# Nanobody binding to a VRR-NUC domain-containing protein

The target was a VRR-NUC domain-containing protein from Selenomonadaceae.

Target sequence: MTDILEKEIEKKLKARLEKSGCLVLKFVSPGNAGVPDRLIITPSGRMCFVELKRPGGKLRPLQKLWRGKLRRYQVEYFKVENEIEIEKVLEWTKKEGDAK

Starting nanobody, numbered sequentially along the chain: QVQLVESGGGLVQAGGSLRLSCAASGYTSSIRMMGWFRQAPGKEREGVAAMIIPIGLKLYADSVKGRFTISRDKGKNTVYLQMDSLKPEDTATYYCAAGVRLGPPSPLLQWGQGTQVTVSS

Predicted complex (target, then binder):
């Protein structure tokens, strides 16, 4: 059964990000367990992955592995389980350019 | 900046196949992602497939998984989209895109000009 709380968080995140001009892409990666299934691309071309979880949800071991891999290649990663973390993603999308 | 040139679009009957190419040139060492998007008239642009570079992670929209395959020719900075079992709802302009990391201020998702794919029944 699809988790209703996770779906509501997904809907909220998608609506807020698209209103800001971001692309919110739902992807699957056959053969690669634990890969986050949302890719966010900002109008400035910055990108991050988002792993959606119900409140209190934990990353599984393979998800933690992918978080480490993505961050090693300087691809930002967020676990989003509530509105506070949605706001963190939105704040991240508003940063000017990639100064790093 | 990078420049992206798509090719390979055309008219095909349902059930057929096409292969799209996207050649990147210019400052290609800063590319972090290459992918394909599509937009049909009156609809929003949507993601089709992407590859995270250099790790080679391939990502697909649910609507195309099992039918489309993204691949890369590393030596020529070219990605391909093999499109099999095409359906009329795949009709759209297909755009190549590259996610580029440059110095500050950093540009910008870079887009190709688009190539038309039309699938007739």
């Amino acid at each position: 059964m699809t988790d209703i709380l996770e779906k509501e968080i997904e809907k909220k995140l998608k609506a807020r990000l698209e209103k800001s001009g971001c692309l919110v892409l739902k992807f699957v990666s056959p053969g690669n367990a634990g890969v986050p299934d949302r890719l966010i691309i900002t109008p400035s071309g910055r990108m991050c992955f988002v792993e959606l979880k119900r409140p209190g949800g934990k990353l599984r071991p393979l998800q933690k592995l992918w978080r480490g891999k993505l961050r090693r290649y300087q691809v930002e990663y967020f676990k989003v389980e509530n509105e506070i973390e949605i706001e963190k993603v939105l704040e991240w999308t508003k940063k000017e350019g990639d100064a790093k | 900046q990078v420049q992206l040139v798509e090719s390979g679009g055309g008219l095909v009957q349902a059930g057929g196949s096409l292969r799209l190419s996207c050649a990147a040139s210019g400052y290609t060492s800063s590319i972090r992602m290459m992918g394909w998007f599509r937009q049909a008239p009156g609809k929003e642009r949507e993601g089709v497939a992407a590859m995270i570079i250099p790790i080679g992670l391939k990502l697909y929209a649910d609507s195309v998984k099992g039918r489309f395959t993204i691949s890369r020719d590393k030596g020529k900075n070219t990605v391909y989209l093999q499109m099999d079992s095409l359906k009329p709802e795949d009709t759209a302009t297909y755009y190549c895109a590259a996610g580029v990391r440059l110095g500050p201020p950093s540009p910008l998702l870079q887009w190709g000009q688009g190539t038309q794919v039309t699938v007739s029944s």

All structures and outcomes below were computed rather than measured, and real binding may differ.

## CDR2 and the neighboring loops

The first variant was L57T+K58R. In the binder's CDR2, Leu57 lay against the target's Asn32, Val35 and Trp66, and Lys58 made a backbone hydrogen bond to target Ser29. With these mutations, the binder was predicted to bind far more loosely. Arg58 kept the hydrogen bond, but Thr57 reached only Trp66. The shorter, more polar threonine probably filled this site poorly, although the mutations were not tested separately.

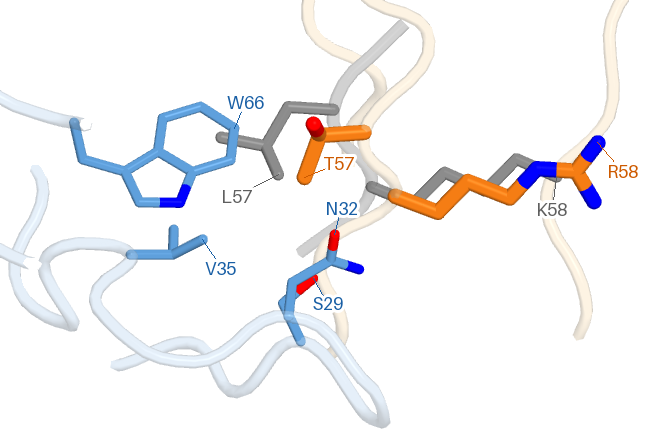
L57T+K58R near target Ser29, Asn32, Val35 and Trp66, with old side chains in gray, new ones in orange and target residues in blue. Dashes in these pictures mark polar contacts in a single prediction; the text follows the consensus of the predictions, so the two can differ.

R32E+L59I+R101F changed all three CDRs. Binder Arg32 had grazed target Met47, Tyr73 and Gln74, Leu59 had packed against Phe27 and Phe49, and Arg101 had hydrogen-bonded to Gln74. The variant behaved as a severely compromised binder in the prediction. No reliable pose emerged, so the damage could not be traced to a particular contact.

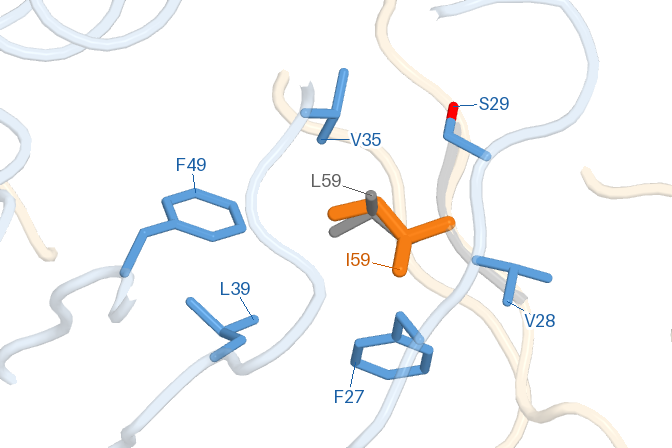
L59I, overlaid on the earlier pose, near target Phe27, Leu39 and Phe49.

L59V changed only the binder leucine that met the target's Phe27 and Phe49. It was predicted to make binding much worse, and the starting design remained the best so far. Val59 touched Phe27 but lost Phe49, suggesting that a shorter side chain, branched close to the backbone, could not span both rings.

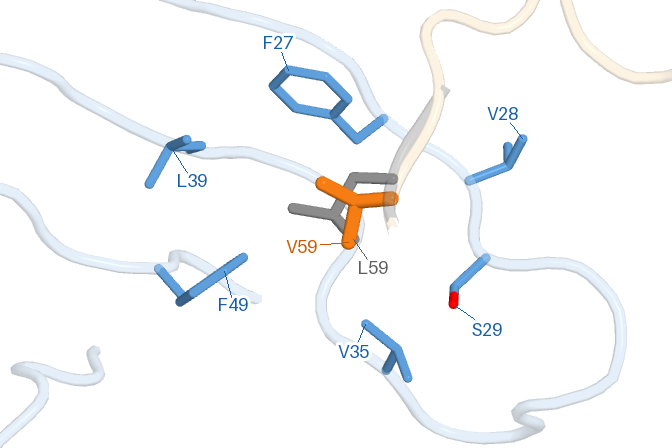
L59V near target Phe27, Leu39 and Phe49.

R32M+P107S+L109H replaced the binder's Arg32, lightly touching target Met47, Tyr73 and Gln74, along with Pro107, which brushed Ser44, and Leu109, which rested on Ile41. The binder was then expected to hold the target far more loosely. Its placement was too uncertain to read contacts. A polar histidine may have suited Ile41 poorly, but any of the mutations could have contributed.

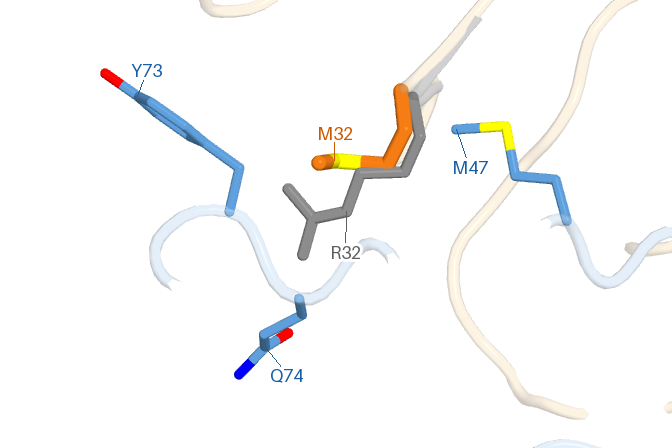
R32M, overlaid on the earlier pose, near target Met47, Tyr73 and Gln74.

## The CDR3 edge and the hydrophobic center

P107N replaced the CDR3 proline that brushed target Ser44. This variant was modelled as an improved binder and became the best design so far. Asn107 also just grazed Ser44, and binder Leu108 lost its packing there, so the contacts did not explain the gain. Removing proline's backbone constraint may have let the loop settle more comfortably.

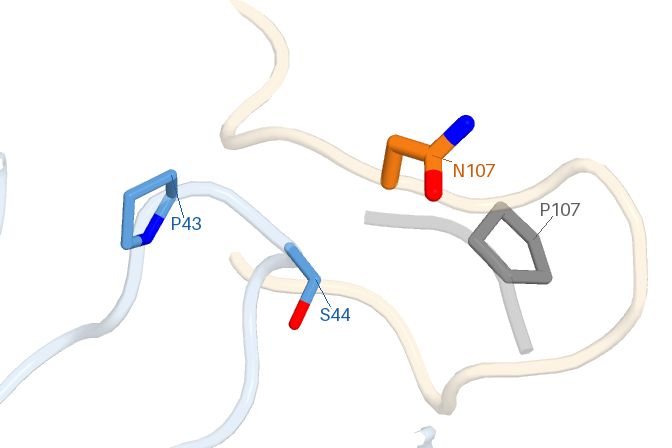
P107N near target Pro43 and Ser44.

On that background, L59I exchanged the leucine against target Phe27 and Phe49 for its isomer. The mutation made predicted binding much worse. Ile59 still touched both rings, but binder Ala50 lost Phe27 and binder Ile52 lost Met47. Like valine, isoleucine branches at the beta carbon, and that shape probably fitted this site badly even with size and hydrophobicity preserved.

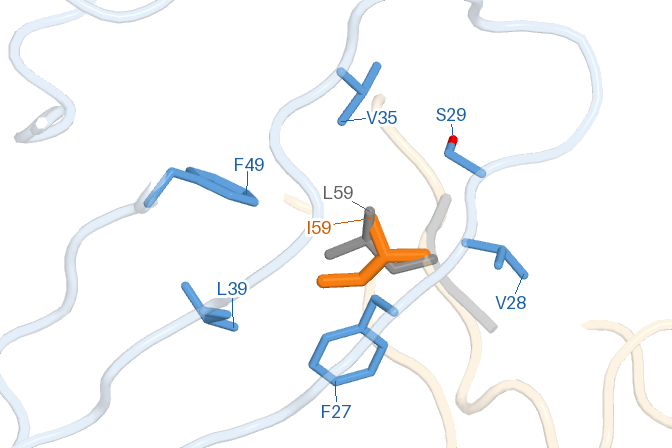
L59I near target Phe27, Leu39 and Phe49.

Next came R32Y+K58L+L108M. In the best design so far, binder Arg32 hydrogen-bonded to the backbone of target Tyr73, Lys58 bonded through its backbone to Ser29, and Leu108 skimmed Pro43, Ser44 and Gly45. With these mutations, the binder was predicted to bind more loosely.

Tyr32 bonded to the target's Gly45 backbone and packed on Met47, Leu58 kept the Ser29 bond, and Met108 gained a backbone bond with Ser44. The new contacts evidently did not pay for what was lost, which included the Tyr73 bond and binder Ala50's contact with Phe27.

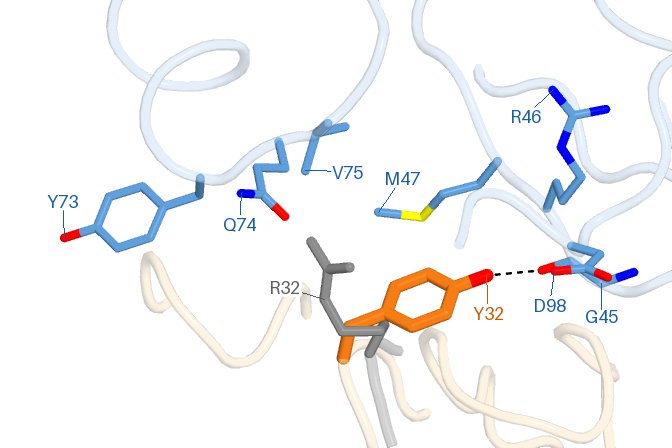
R32Y near target Gly45, Met47, Tyr73 and Gln74.

L57F+L59I+L109K altered three binder leucines: Leu57 on target Asn32, Val35 and Trp66, Leu59 on Phe27 and Phe49, and Leu109 on Ile41. The variant behaved as a badly compromised binder in the model, with no dependable pose. L59I had been costly alone, so the result said little about the bulkier Phe57 or the charged Lys109.

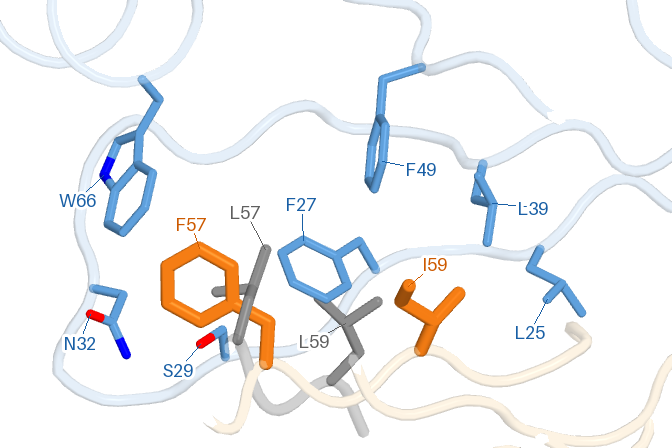
L57F+L59I near target Phe27, Asn32, Phe49 and Trp66.

L108Y put an aromatic ring where the binder's leucine skimmed target Pro43, Ser44 and Gly45. It was expected to make binding worse, and the design carrying only P107N stayed ahead. Tyr108 merely grazed Ser44 and Gly45, while binder Lys65 gained contact with Pro30 and Arg101 bonded to Gln74. The ring apparently found little to pack against, but the contacts gave no clear reason for the decline.

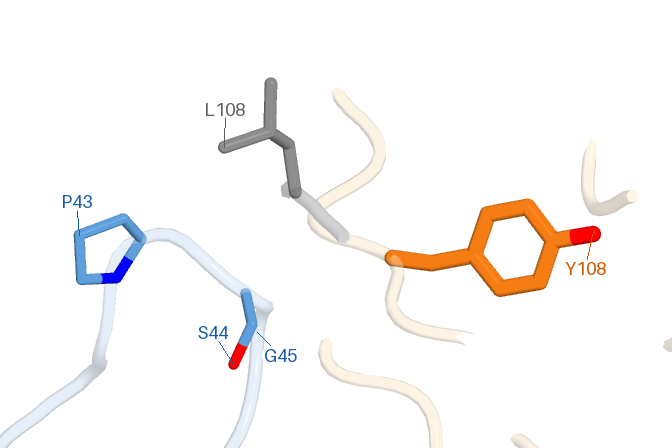
L108Y near target Pro43, Ser44 and Gly45.

## Around the target's Gly45 and Phe27

R101Q+P104G+L108Q lay entirely in CDR3. Binder Arg101 and Pro104 had no persistent target contacts at this stage, and Leu108 skimmed Pro43, Ser44 and Gly45. With these mutations, the binder was predicted to bind more tightly, and all three were carried forward.

The new residues touched the target lightly or not at all. However, binder Val100 gained a backbone hydrogen bond with target Gly45, and Leu109 now packed on that glycine. A more flexible, less hydrophobic loop may have settled closer, though no single mutation could be credited.

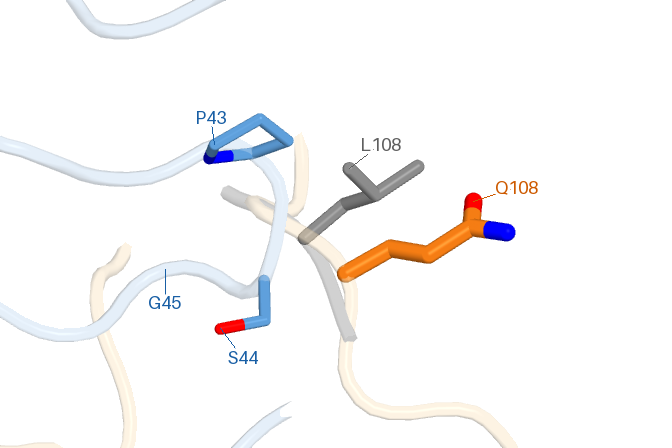
L108Q near target Pro43, Ser44 and Gly45.

V100F+L102V+Q108Y changed the binder's Val100, backbone-bonded to target Gly45, together with Leu102, which grazed Ala99 and Lys100, and Gln108, which skimmed Pro43 through Gly45. The variant was modelled as roughly equivalent to the best design so far and was not kept. Phe100 retained the bond and added packing on Gly45, while Val102 and Tyr108 made only glancing contacts. These positions seemed tolerant here, although opposing effects could have cancelled.

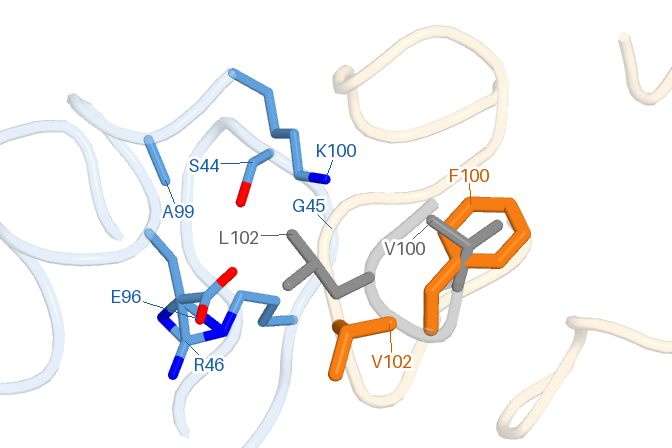
V100F+L102V near target Gly45, Arg46, Glu96, Ala99 and Lys100.

M33F+V100G replaced CDR1's Met33, which lay on target Ile41 and Met47, and the valine bonded to Gly45. The pair made predicted binding better, and both mutations entered the best design so far. Phe33 kept the same partners, and Gly100 kept the bond, which needs no side chain. A rigid ring may have covered the hydrophobic patch better than methionine, but the glycine could also have helped.

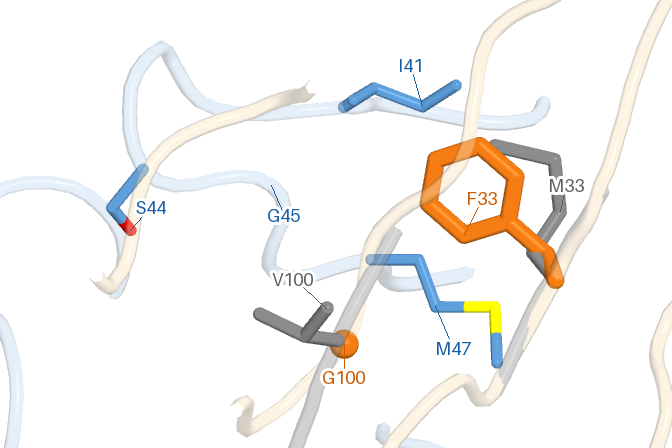
M33F+V100G near target Ile41, Gly45 and Met47.

A50P changed the small CDR2 residue against target Phe27. With proline there, the binder was expected to bind about as before, so alanine was retained. Pro50 still met Phe27, although the binder's framework Trp111 lost contact with Leu23. Either compact, nonpolar residue appeared to fit.

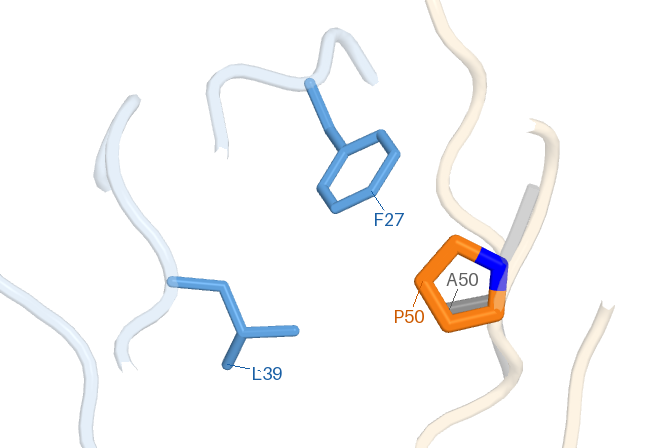
A50P near target Phe27 and Leu39.

G100Q added a polar side chain to the binder residue bonded to target Gly45. The variant behaved much like the best design so far in the prediction, and glycine stayed. Gln100 only brushed Gly45 and Arg46, without the backbone bond, which suggested that this bond was dispensable.

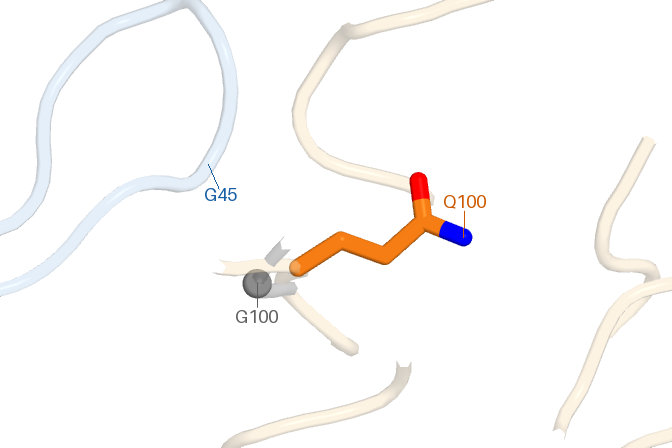
G100Q near target Gly45.

## CDR2 and the target's helical residues

I55Y+L57Y+G99P replaced binder Ile55 on target Tyr73, Leu57 on Asn32, Val35 and Trp66, and Gly99, which grazed Gly45. The combination made predicted binding much worse.

The pose shifted. Tyr55 packed on target Lys69 and Tyr73, Tyr57 touched Trp66 and hydrogen-bonded to Lys69, and Pro99 met Met47. Meanwhile, position 57 lost Asn32 and Val35, binder Ile52 lost Met47, and Arg32 and Gly100 lost their bonds to the target backbone. The larger rings or the stiffer CDR3 probably displaced the binder from its earlier fit.

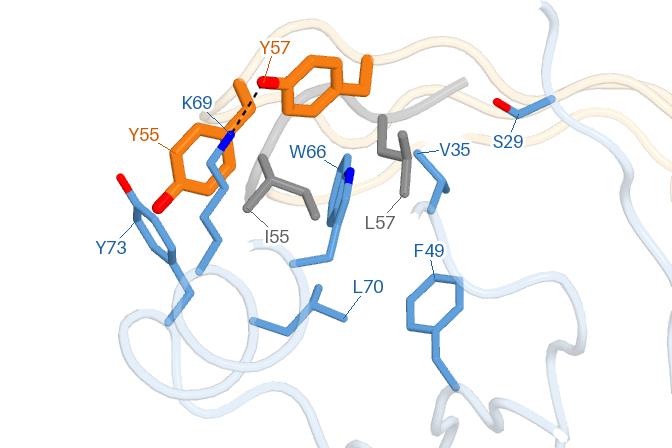
I55Y+L57Y near target Val35, Trp66, Lys69 and Tyr73.

I52G+I55P+L59P changed binder Ile52 on target Met47 and Phe49, Ile55 on Tyr73, and Leu59 on Phe27 and Phe49. With these mutations, the binder was predicted to bind far more loosely, and no trustworthy pose was found. Glycine removed a hydrophobic side chain, and the prolines probably distorted CDR2 as well.

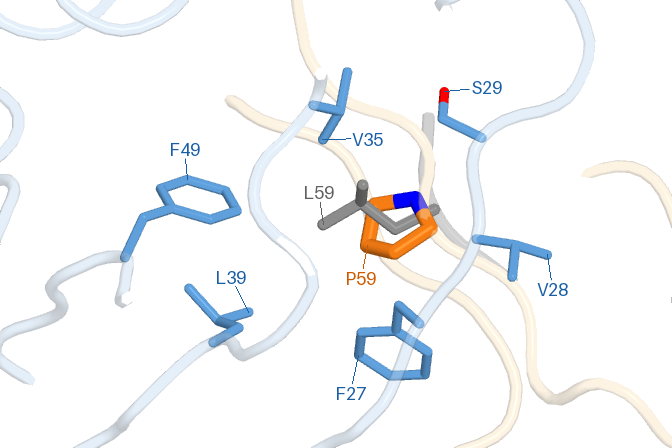
L59P, overlaid on the earlier pose, near target Phe27, Leu39 and Phe49.

## What the target wanted from a binder

The best design overall carried M33F+V100G+R101Q+P104G+P107N+L108Q. It was predicted to bind far better than the starting nanobody, with a confidently modelled interface.

Its sequence: QVQLVESGGGLVQAGGSLRLSCAASGYTSSIRFMGWFRQAPGKEREGVAAMIIPIGLKLYADSVKGRFTISRDKGKNTVYLQMDSLKPEDTATYYCAAGGQLGGPSNQLQWGQGTQVTVSS

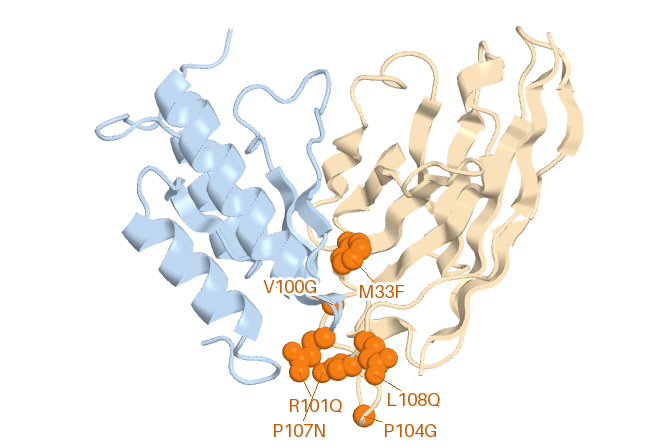
The final complex, with the target in pale blue, the binder in pale orange and side chains that differ from the start as orange spheres.

The predictions favored keeping CDR2's hydrophobic face intact. The clearest preference was for binder Leu59 against target Phe27 and Phe49, where neither valine nor isoleucine served. Around it, the binder's Leu57 met Asn32, Val35 and Trp66, Ile52 met Met47 and Phe49, Pro54 and Ile55 met Tyr73, and a compact residue at 50 met Phe27.

Beside CDR2, the favored design placed Phe33 on target Ile41 and Met47, Leu109 on Ile41 and Gly45, and Arg32 within hydrogen-bonding reach of the Tyr73 and Gln74 backbone. The binder's framework also took part, with Phe37 and Trp111 against the strand bearing target Leu23 and Leu25, and Tyr60 and Lys65 against the loop bearing Val28.

At CDR3's lightly contacting edge, the predictions favored asparagine over proline at 107 and, as a group, glutamines at 101 and 108 with glycine at 104. Position 100 tolerated varied side chains. They argued against beta-branching at 59 and, less firmly because those mutations came in combinations, against shrinking or enlarging Leu57, replacing Arg32, or putting a polar residue at 109.